Researcher: The target is the Organic solvent tolerance-like N-terminal domain-containing protein from Bacteria candidate phyla.

Target sequence: MNKMNKVKLSVYLFSVAGIVLFSGCVKSDNQYDITPVNTAHIERPDLIEKTFTKSDGTVVKLQTSSSRKVKNKHANIRTNQKFENVKESTLVIESGITEITEYIKESTITVKNGATLKTPYLKKSKVIVEKGGNLEVSERIKDSEIILFNAEDFSVRPSDQDKNSVIRIK

Starting minibinder: ETLEEYISRQIREALRLQDENEGSEKYERYEEHIDRLEEAKDFARAAGDDEEVLQQLHQEIQRAFAELED

Predicted structure:
């Protein structure tokens, strides 16, 4: 009869999806109080840094984040987005053009009516293209399943598709 | 071609080479290399127009490829 357990379950329902769909937070960011599996230890953005020493002895310290990468996320996307890669994620593209400029790996993506997904390289992933969605894969498909509710909605198909990949038309 | 664009080409080439080495020890070496290329791309972006830092990053990438083939 622990009331705290119910409160924590309600916090999970706030997860990442809302932030991605509405161009981010307007007032405050919930990252400080979110307690899903991967947030109890995240008190600030993941920053990486690297130091360079120039020929004149000047020390340059670079700091950056991986904000253009999507990993281990469950999100709905409703606006135009440009990411570099998507890994280990479940995405629903409800509208707009989502461009993933490098690759998609180990992910499940649904492309709804009126939405577009573009990427050069699809690997170990599942893509579901609802009728009226649009999928473009320009370079390679490897170890992936693509489910189409209209064959014409896979509008760019790469010439390089391995034998373990399956395109199913429903 | 910018350094970011060069690194993007290298990532896609490394993915293809990794696929060609499925089942061998090189598969995992390519996985690590791709992770390093992705990180290098982030720093290339952060370096902006600092040509000397960009050149050092480029040289690190070329050195890493040479070591991978050993």
């Amino acid at each position: 009869m622990n009331k705290m357990n119910k409160v924590k379950l309600s916090v999970y329902l706030f997860s990442v999806a809302g932030i991605v769909l509405f161009s981010g937070c307007v007032k405050s960011d919930n990252q400080y109080d979110i307690t899903p599996v991967n947030t109890a230890h995240i008190e600030r953005p993941d920053l990486i840094e690297k130091t360079f020493t120039k020929s004149d002895g000047t020390v340059v310290k670079l700091q950056t984040s991986s904000s253009r990468k999507v990993k281990n996320k469950h999100a709905n996307i409703r606006t135009n987005q440009k990411f570099e890669n998507v890994k280990e994620s479940t995405l629903v593209i409800e509208s707009g053009i989502t461009e993933i400029t490098e690759y998609i790996k180990e992910s499940t993506i649904t492309v709804k009516n009126g939405a577009t997904l573009k990427t050069p390289y699809l690997k170990k992933s599942k893509v579901i293209v609802e009728k009226g969605g649009n999928l473009e894969v320009s370079e390679r498909i490897k170890d992936s399943e693509i489910i189409l509710f209209n064959a014409e909605d896979f509008s760019v198909r790469p010439s390089d598709q391995d034998k373990n990949s399956v395109i199913r038309i429903k | 071609e910018t350094l970011e664009e060069y690194i993007s080409r290298q990532i896609r080439e490394a993915l293809r080479l990794q696929d060609e080495n499925e089942g061998s020890e090189k598969y995992e070496r390519y996985e690590e290399h791709i992770d390093r290329l992705e990180e290098a791309k982030d720093f290339a972006r952060a370096a902006g127009d600092d040509e000397e830092v960009l050149q050092q990053l480029h040289q690190e990438i070329q050195r890493a490829f040479a070591e991978l083939e050993d």

Modeller: All structures and binding effects here are computed, not measured, and may be mistaken.

Researcher: The first design changes the binder's glutamate 20 to alanine, lysine 26 to leucine and glutamate 39 to valine. What happens?

Modeller: Predicted binding is stronger, so this becomes the reference. Val39 lies against target Ile48 as the glutamate did, and may suit that hydrophobic neighbour better. Binder Asp42 also gains contact with target Thr64. Positions 20 and 26 make no lasting contact, though either could contribute.

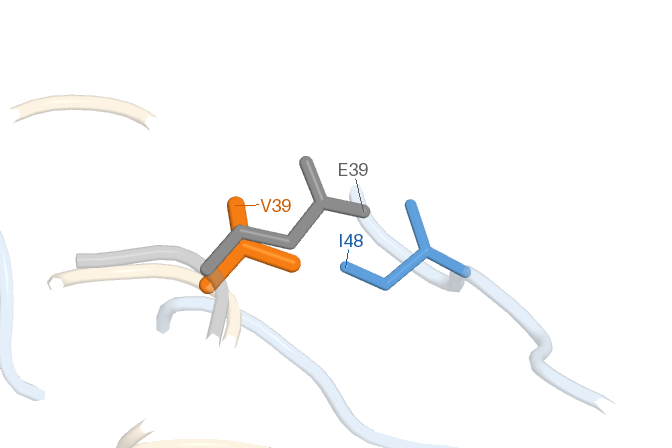
Glutamate 39 to valine beside Ile48, with the old side chain gray, the new orange and target residues blue. Throughout, dashed lines are the polar contacts of just the one model drawn; the text follows the consensus of the predictions, so the two can differ.

Researcher: What about glutamate 22 to lysine, tyrosine 27 to phenylalanine and phenylalanine 43 to tyrosine?

Modeller: Predicted binding is much weaker. Tyr43 adds a hydrogen bond to the backbone of target Glu49, but the binder's loop loses Glu22's salt bridge to Lys142, and Phe27 lacks the hydroxyl that bonded to Lys124.

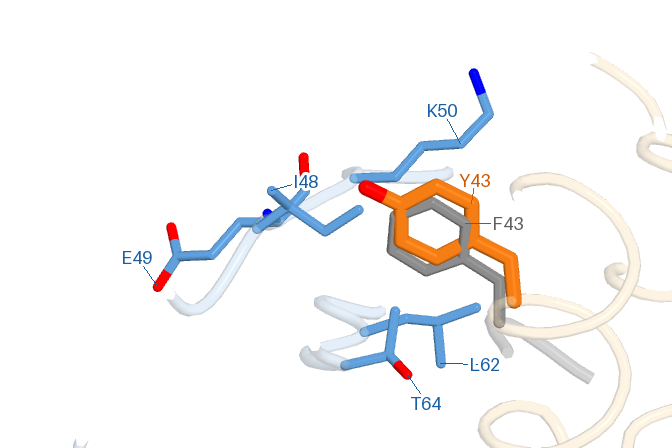
Phenylalanine 43 to tyrosine, with target Ile48, Glu49, Lys50, Leu62 and Thr64.

Researcher: And glutamate 31 to leucine, phenylalanine 43 to leucine, alanine 46 to lysine and glutamine 56 to aspartate?

Modeller: The prediction is weaker binding. Leu31 cannot pair with target Lys105, the smaller Leu43 misses Ile48 and Glu49, and Asp56 drops a hydrogen bond to Thr53's backbone. Lys46's new bond to the backbone of target Gln63 apparently cannot compensate.

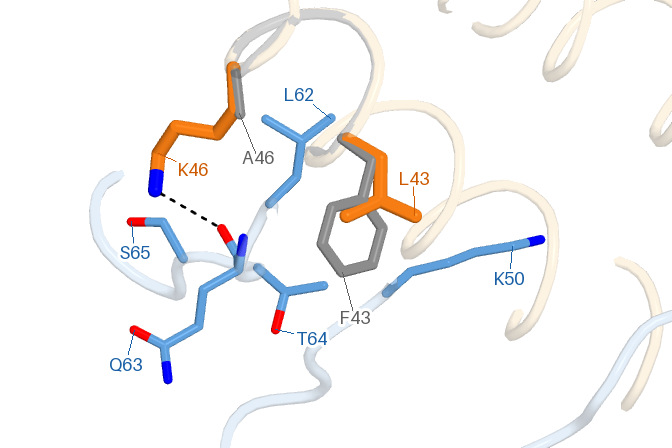
Phenylalanine 43 to leucine and alanine 46 to lysine near target Lys50, Leu62 and Gln63, with the old binder overlaid on the new pose.

Researcher: Next, arginine 12 to valine, valine 39 to leucine, aspartate 50 to tryptophan and glutamine 56 to phenylalanine?

Modeller: Weaker binding is predicted, and the binder shifts. Salt bridges from Arg12 to target Glu139 and Asp50 to target Lys54 disappear. Despite their bulk, Leu39 and Phe56 only graze the target's Ile48 and Phe52, respectively.

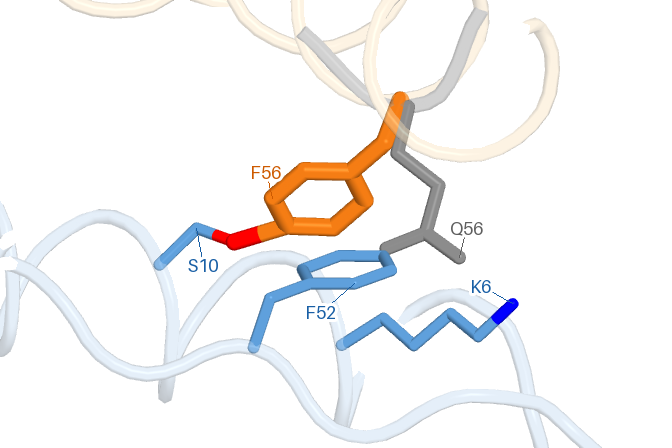
Glutamine 56 to phenylalanine near target Phe52, with the old binder overlaid on the new pose.

Researcher: How about glutamate 13 to leucine, histidine 33 to tyrosine, glutamate 52 to aspartate and valine 53 to isoleucine?

Modeller: Predicted binding strengthens, making this the reference. In helix 3, Ile53 keeps valine's contacts with target Phe52 and Val60 and also reaches Leu62, plausibly filling that hydrophobic patch better. Asp52 preserves the hydrogen bonds to target Ser55, while positions 13 and 33 have no steady partner.

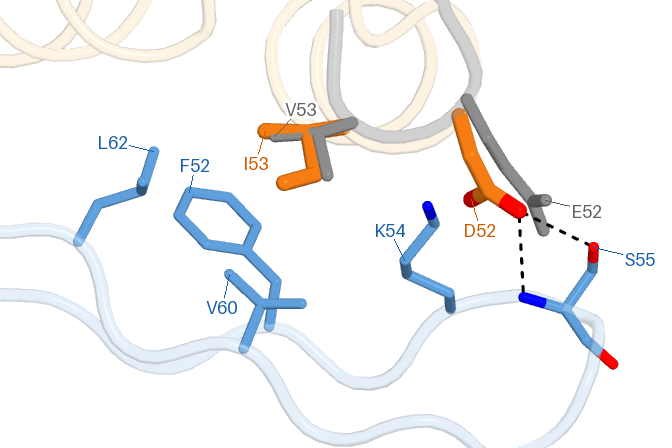
Valine 53 to isoleucine and glutamate 52 to aspartate, with target Phe52, Lys54, Ser55, Val60 and Leu62.

Researcher: Then glutamate 38 to arginine, aspartate 42 to methionine, arginine 45 to tyrosine and isoleucine 53 to valine?

Modeller: Binding is predicted to be far weaker. Helix 2 loses its salt bridges from Glu38 to target Lys87, Asp42 to Lys69 and Arg45 to Glu84. Arg38 puts positive charge beside Lys69, probably repelling it, and Val53 falls short of Leu62.

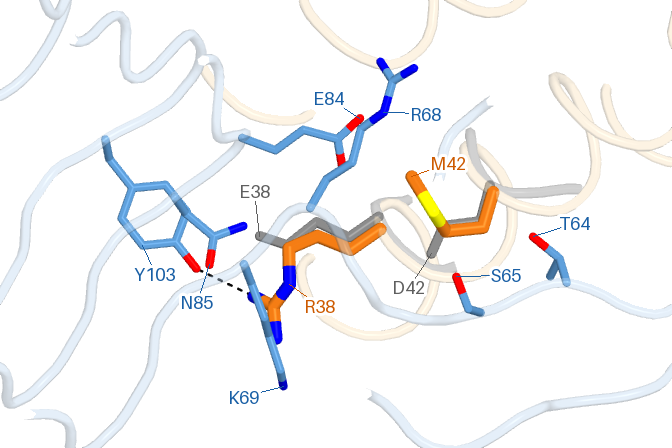
Glutamate 38 to arginine and aspartate 42 to methionine, with target Thr64, Lys69, Glu84 and Tyr103.

Researcher: What of glutamate 22 to histidine, alanine 47 to isoleucine and leucine 57 to glutamate?

Modeller: Predicted binding weakens sharply. Ile47 meets target Phe52 and Leu62, and Glu57 pairs with Lys50, but binder Ile53 loses Leu62 and His22 gives up the bridge to Lys142. Charge against target Phe52's ring may also be costly.

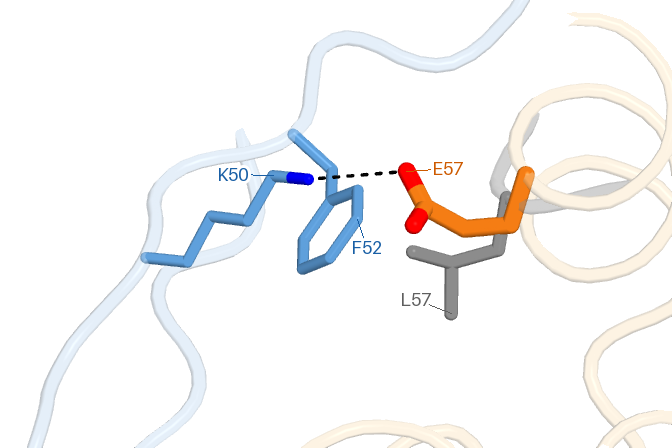
Leucine 57 to glutamate, with target Lys50 and Phe52.

Researcher: And serine 8 to threonine, glutamate 28 to alanine and aspartate 35 to leucine?

Modeller: This gives stronger predicted binding and becomes the reference. The contacts hardly explain why: Leu35 surrenders a salt bridge to target Lys87, Thr8 only brushes Glu102, and Ala28 has no steady partner. Binder Arg12 does gain contacts with Thr101 and Pro120. Leucine and alanine might also stabilize helix 2.

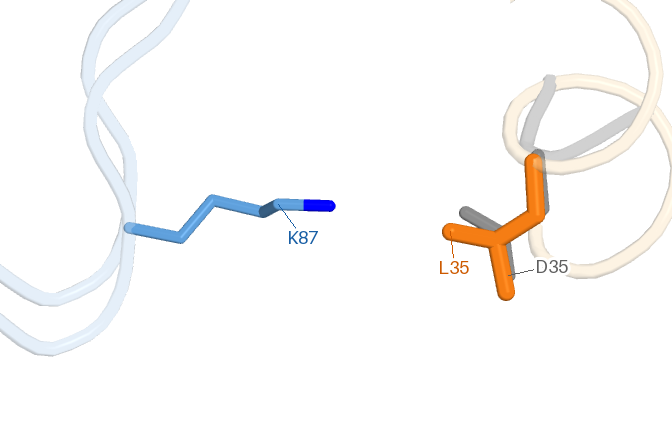
Aspartate 35 to leucine beside target Lys87.

Researcher: Next, arginine 12 to lysine, aspartate 19 to methionine and glutamate 31 to aspartate?

Modeller: Predicted binding is far weaker, and the pose moves. Lys12 and Asp31 keep their salt bridges, so suspicion falls on helix 1's Met19. It replaces an aspartate that paired with target Lys123 and Arg140 and hydrogen-bonded to Tyr121.

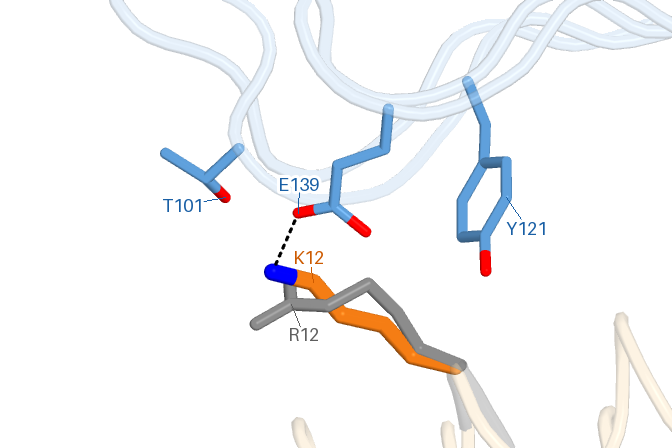
Arginine 12 to lysine near target Thr101, Tyr121 and Glu139, with the old binder overlaid on the new pose.

Researcher: What about isoleucine 11 to leucine, glutamine 18 to isoleucine, arginine 45 to aspartate and isoleucine 53 to valine?

Modeller: Much weaker binding is expected. Asp45 faces target Glu84 with like charge where arginine formed a bridge. Leu11 leaves Tyr103, Ile18 cannot hydrogen-bond to Lys123, and Val53 loses Val60 and Leu62.

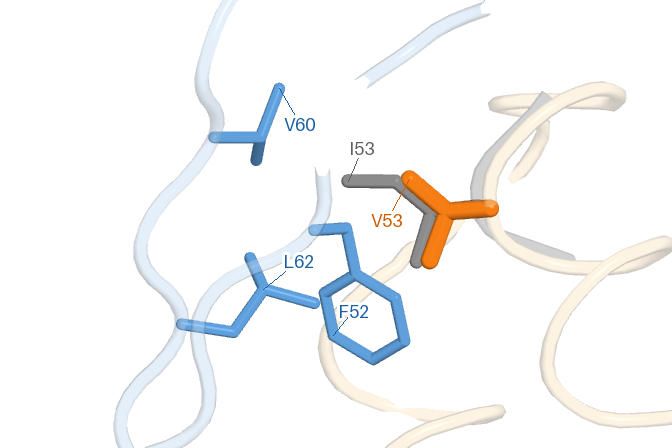
Isoleucine 53 to valine, with target Phe52, Val60 and Leu62.

Researcher: And aspartate 19 to glutamate, isoleucine 53 to leucine and glutamine 56 to asparagine?

Modeller: Predicted binding comes out weaker. The longer Glu19 holds target Arg140 but misses Lys123. Leu53 retains only target Phe52, and the shorter Asn56 loses the bond to Thr53's backbone. Length and branching seem to matter even when chemistry is conserved.

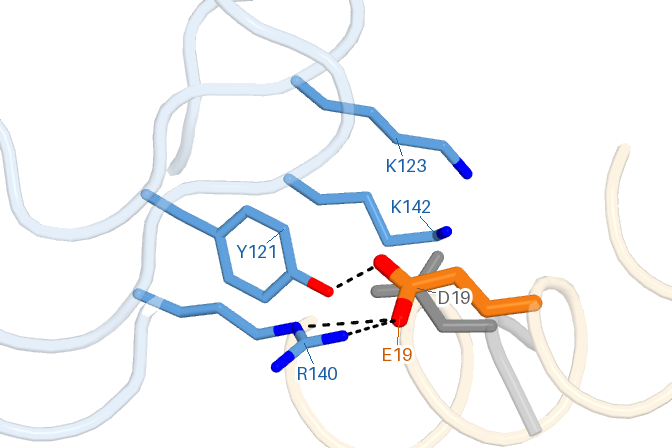
Aspartate 19 to glutamate, with target Tyr121, Lys123, Arg140 and Lys142.

Researcher: How about arginine 12 to alanine, valine 39 to serine and phenylalanine 43 to methionine?

Modeller: Predicted binding is about unchanged, and the reference stays. Ala12 loses arginine's contacts, suggesting they are dispensable here. Ser39 skims target Ile48 as valine did, while Met43 keeps Ile48, Glu49 and Lys50 but releases Leu62 and Thr64.

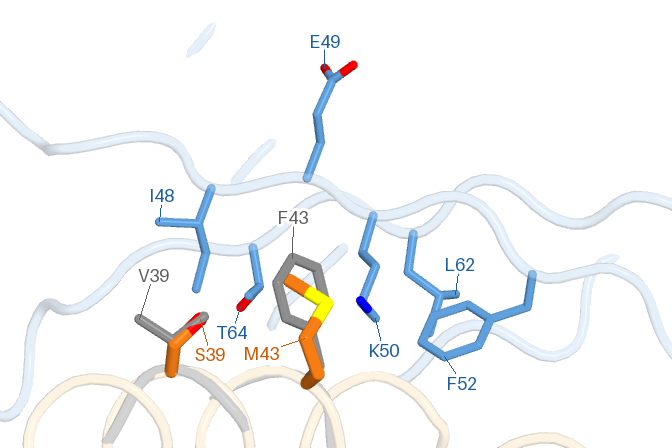
Phenylalanine 43 to methionine and valine 39 to serine, with target Ile48, Glu49, Lys50 and Leu62.

Researcher: Then arginine 16 to glutamate, glutamate 31 to glutamine and aspartate 52 to valine?

Modeller: The predictions show far weaker binding. Glu16 trades target Asp160 for bridges to Arg140 and Lys142, which looks attractive. However, neutral Gln31 releases Lys105, and Val52 loses the hydrogen bonds to Ser55.

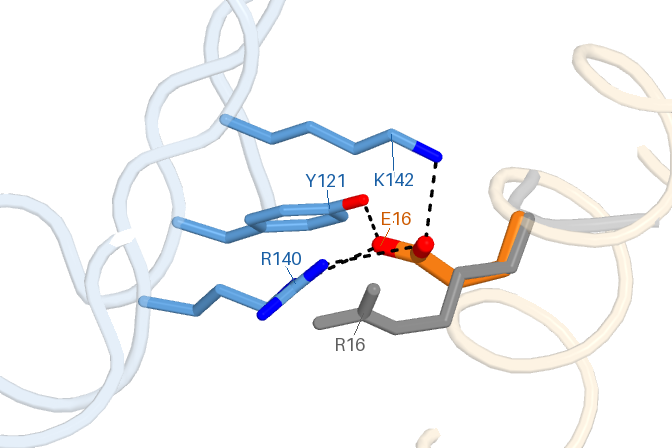
Arginine 16 to glutamate near target Tyr121, Arg140 and Lys142, with the old binder overlaid on the new pose.

Researcher: What of leucine 15 to phenylalanine, aspartate 42 to alanine and isoleucine 53 to leucine?

Modeller: Predicted binding is again much weaker. Phe15 spreads beyond target Tyr103 and Tyr121 onto Lys105 and Lys123, but Ala42 loses the Lys69 bridge and its hold on Thr64, and Leu53 misses Val60.

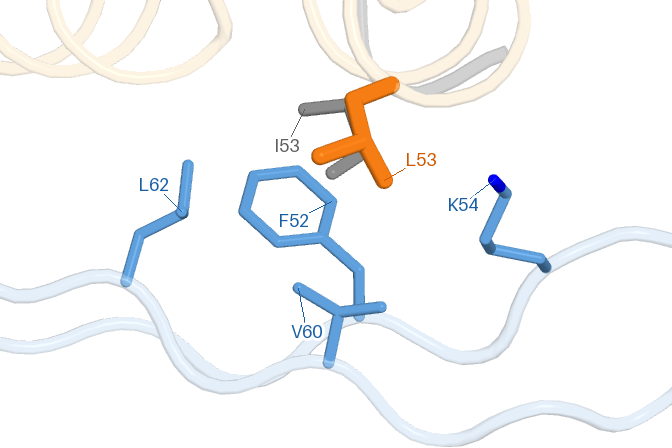
Isoleucine 53 to leucine, with target Phe52, Lys54, Val60 and Leu62.

Researcher: And glutamate 22 to lysine, leucine 35 to phenylalanine and aspartate 42 to glutamate?

Modeller: Far weaker binding is predicted. Glu42 still pairs with target Lys69, and Phe35 scarcely reaches Ile48. Lys22 forfeits the bridge to Lys142, a plausible cause, since every design replacing Glu22 fares badly, though none isolates it.

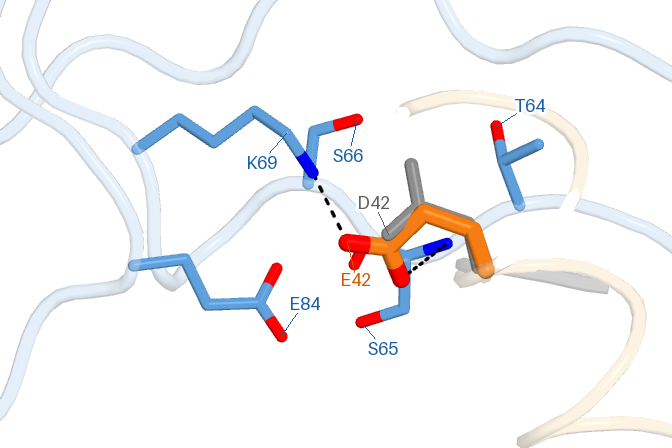
Aspartate 42 to glutamate, with target Thr64, Ser65, Lys69 and Glu84.

Researcher: What about arginine 12 to glutamine, leucine 15 to lysine and aspartate 42 to proline?

Modeller: Predicted binding is much weaker, with no reliable placement from which to read contacts. Proline may distort helix 2, and lysine puts charge where leucine lay against target Tyr103 and Tyr121.

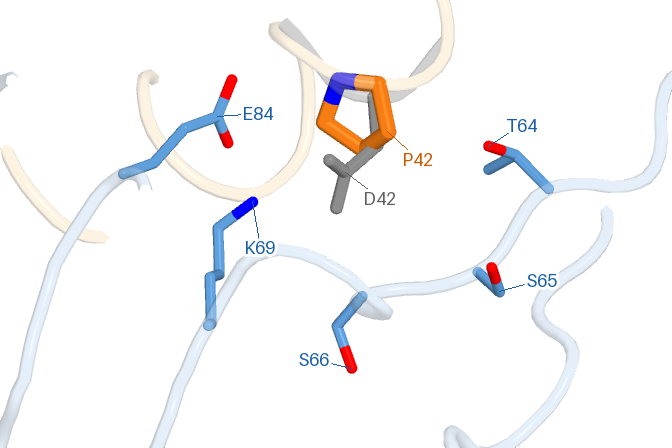
Aspartate 42 to proline near target Thr64, Lys69 and Glu84, with the variant overlaid on the reference's pose.

Researcher: Which design is best overall?

Modeller: The eighth, which also carries the first and fifth designs' changes. Its predicted binding is far stronger than the starting binder's, with a confidently modelled interface.

Final sequence: ETLEEYITRQIRLALRLQDANEGSELYARYEEYILRLEVAKDFARAAGDDEDILQQLHQEIQRAFAELED

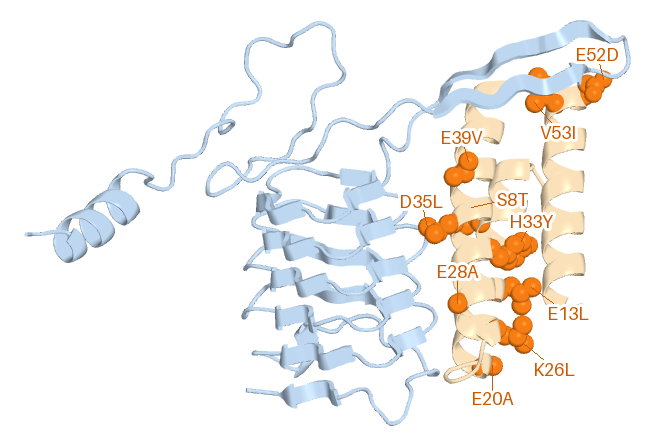
The final complex, target pale blue and binder pale orange, with changed side chains as orange spheres.

Researcher: What does this target want from a binder?

Modeller: Since changes come in groups, individual preferences are inferences. The predictions favor acidic binder residues facing the target's positive charges: Asp19 at Lys123 and Arg140, Glu22 at Lys142, Glu31 at Lys105, Glu38 at Lys87 and Asp42 at Lys69. Binder Lys41 and Arg45 supply the opposite charge for target Glu84, and Asp52 hydrogen-bonds to target Ser55.

They also favor well-fitted hydrophobic side chains: binder Ile11 and Leu15 on target Tyr103, Phe43 across Ile48 and Leu62, and isoleucine at 53, rather than valine or leucine, against Phe52, Val60 and Leu62. Arg12 and Asp35 appear replaceable. The predictions discourage neutralizing or reversing the main charge pairs, putting proline inside helix 2, and trading established polar contacts for bulk.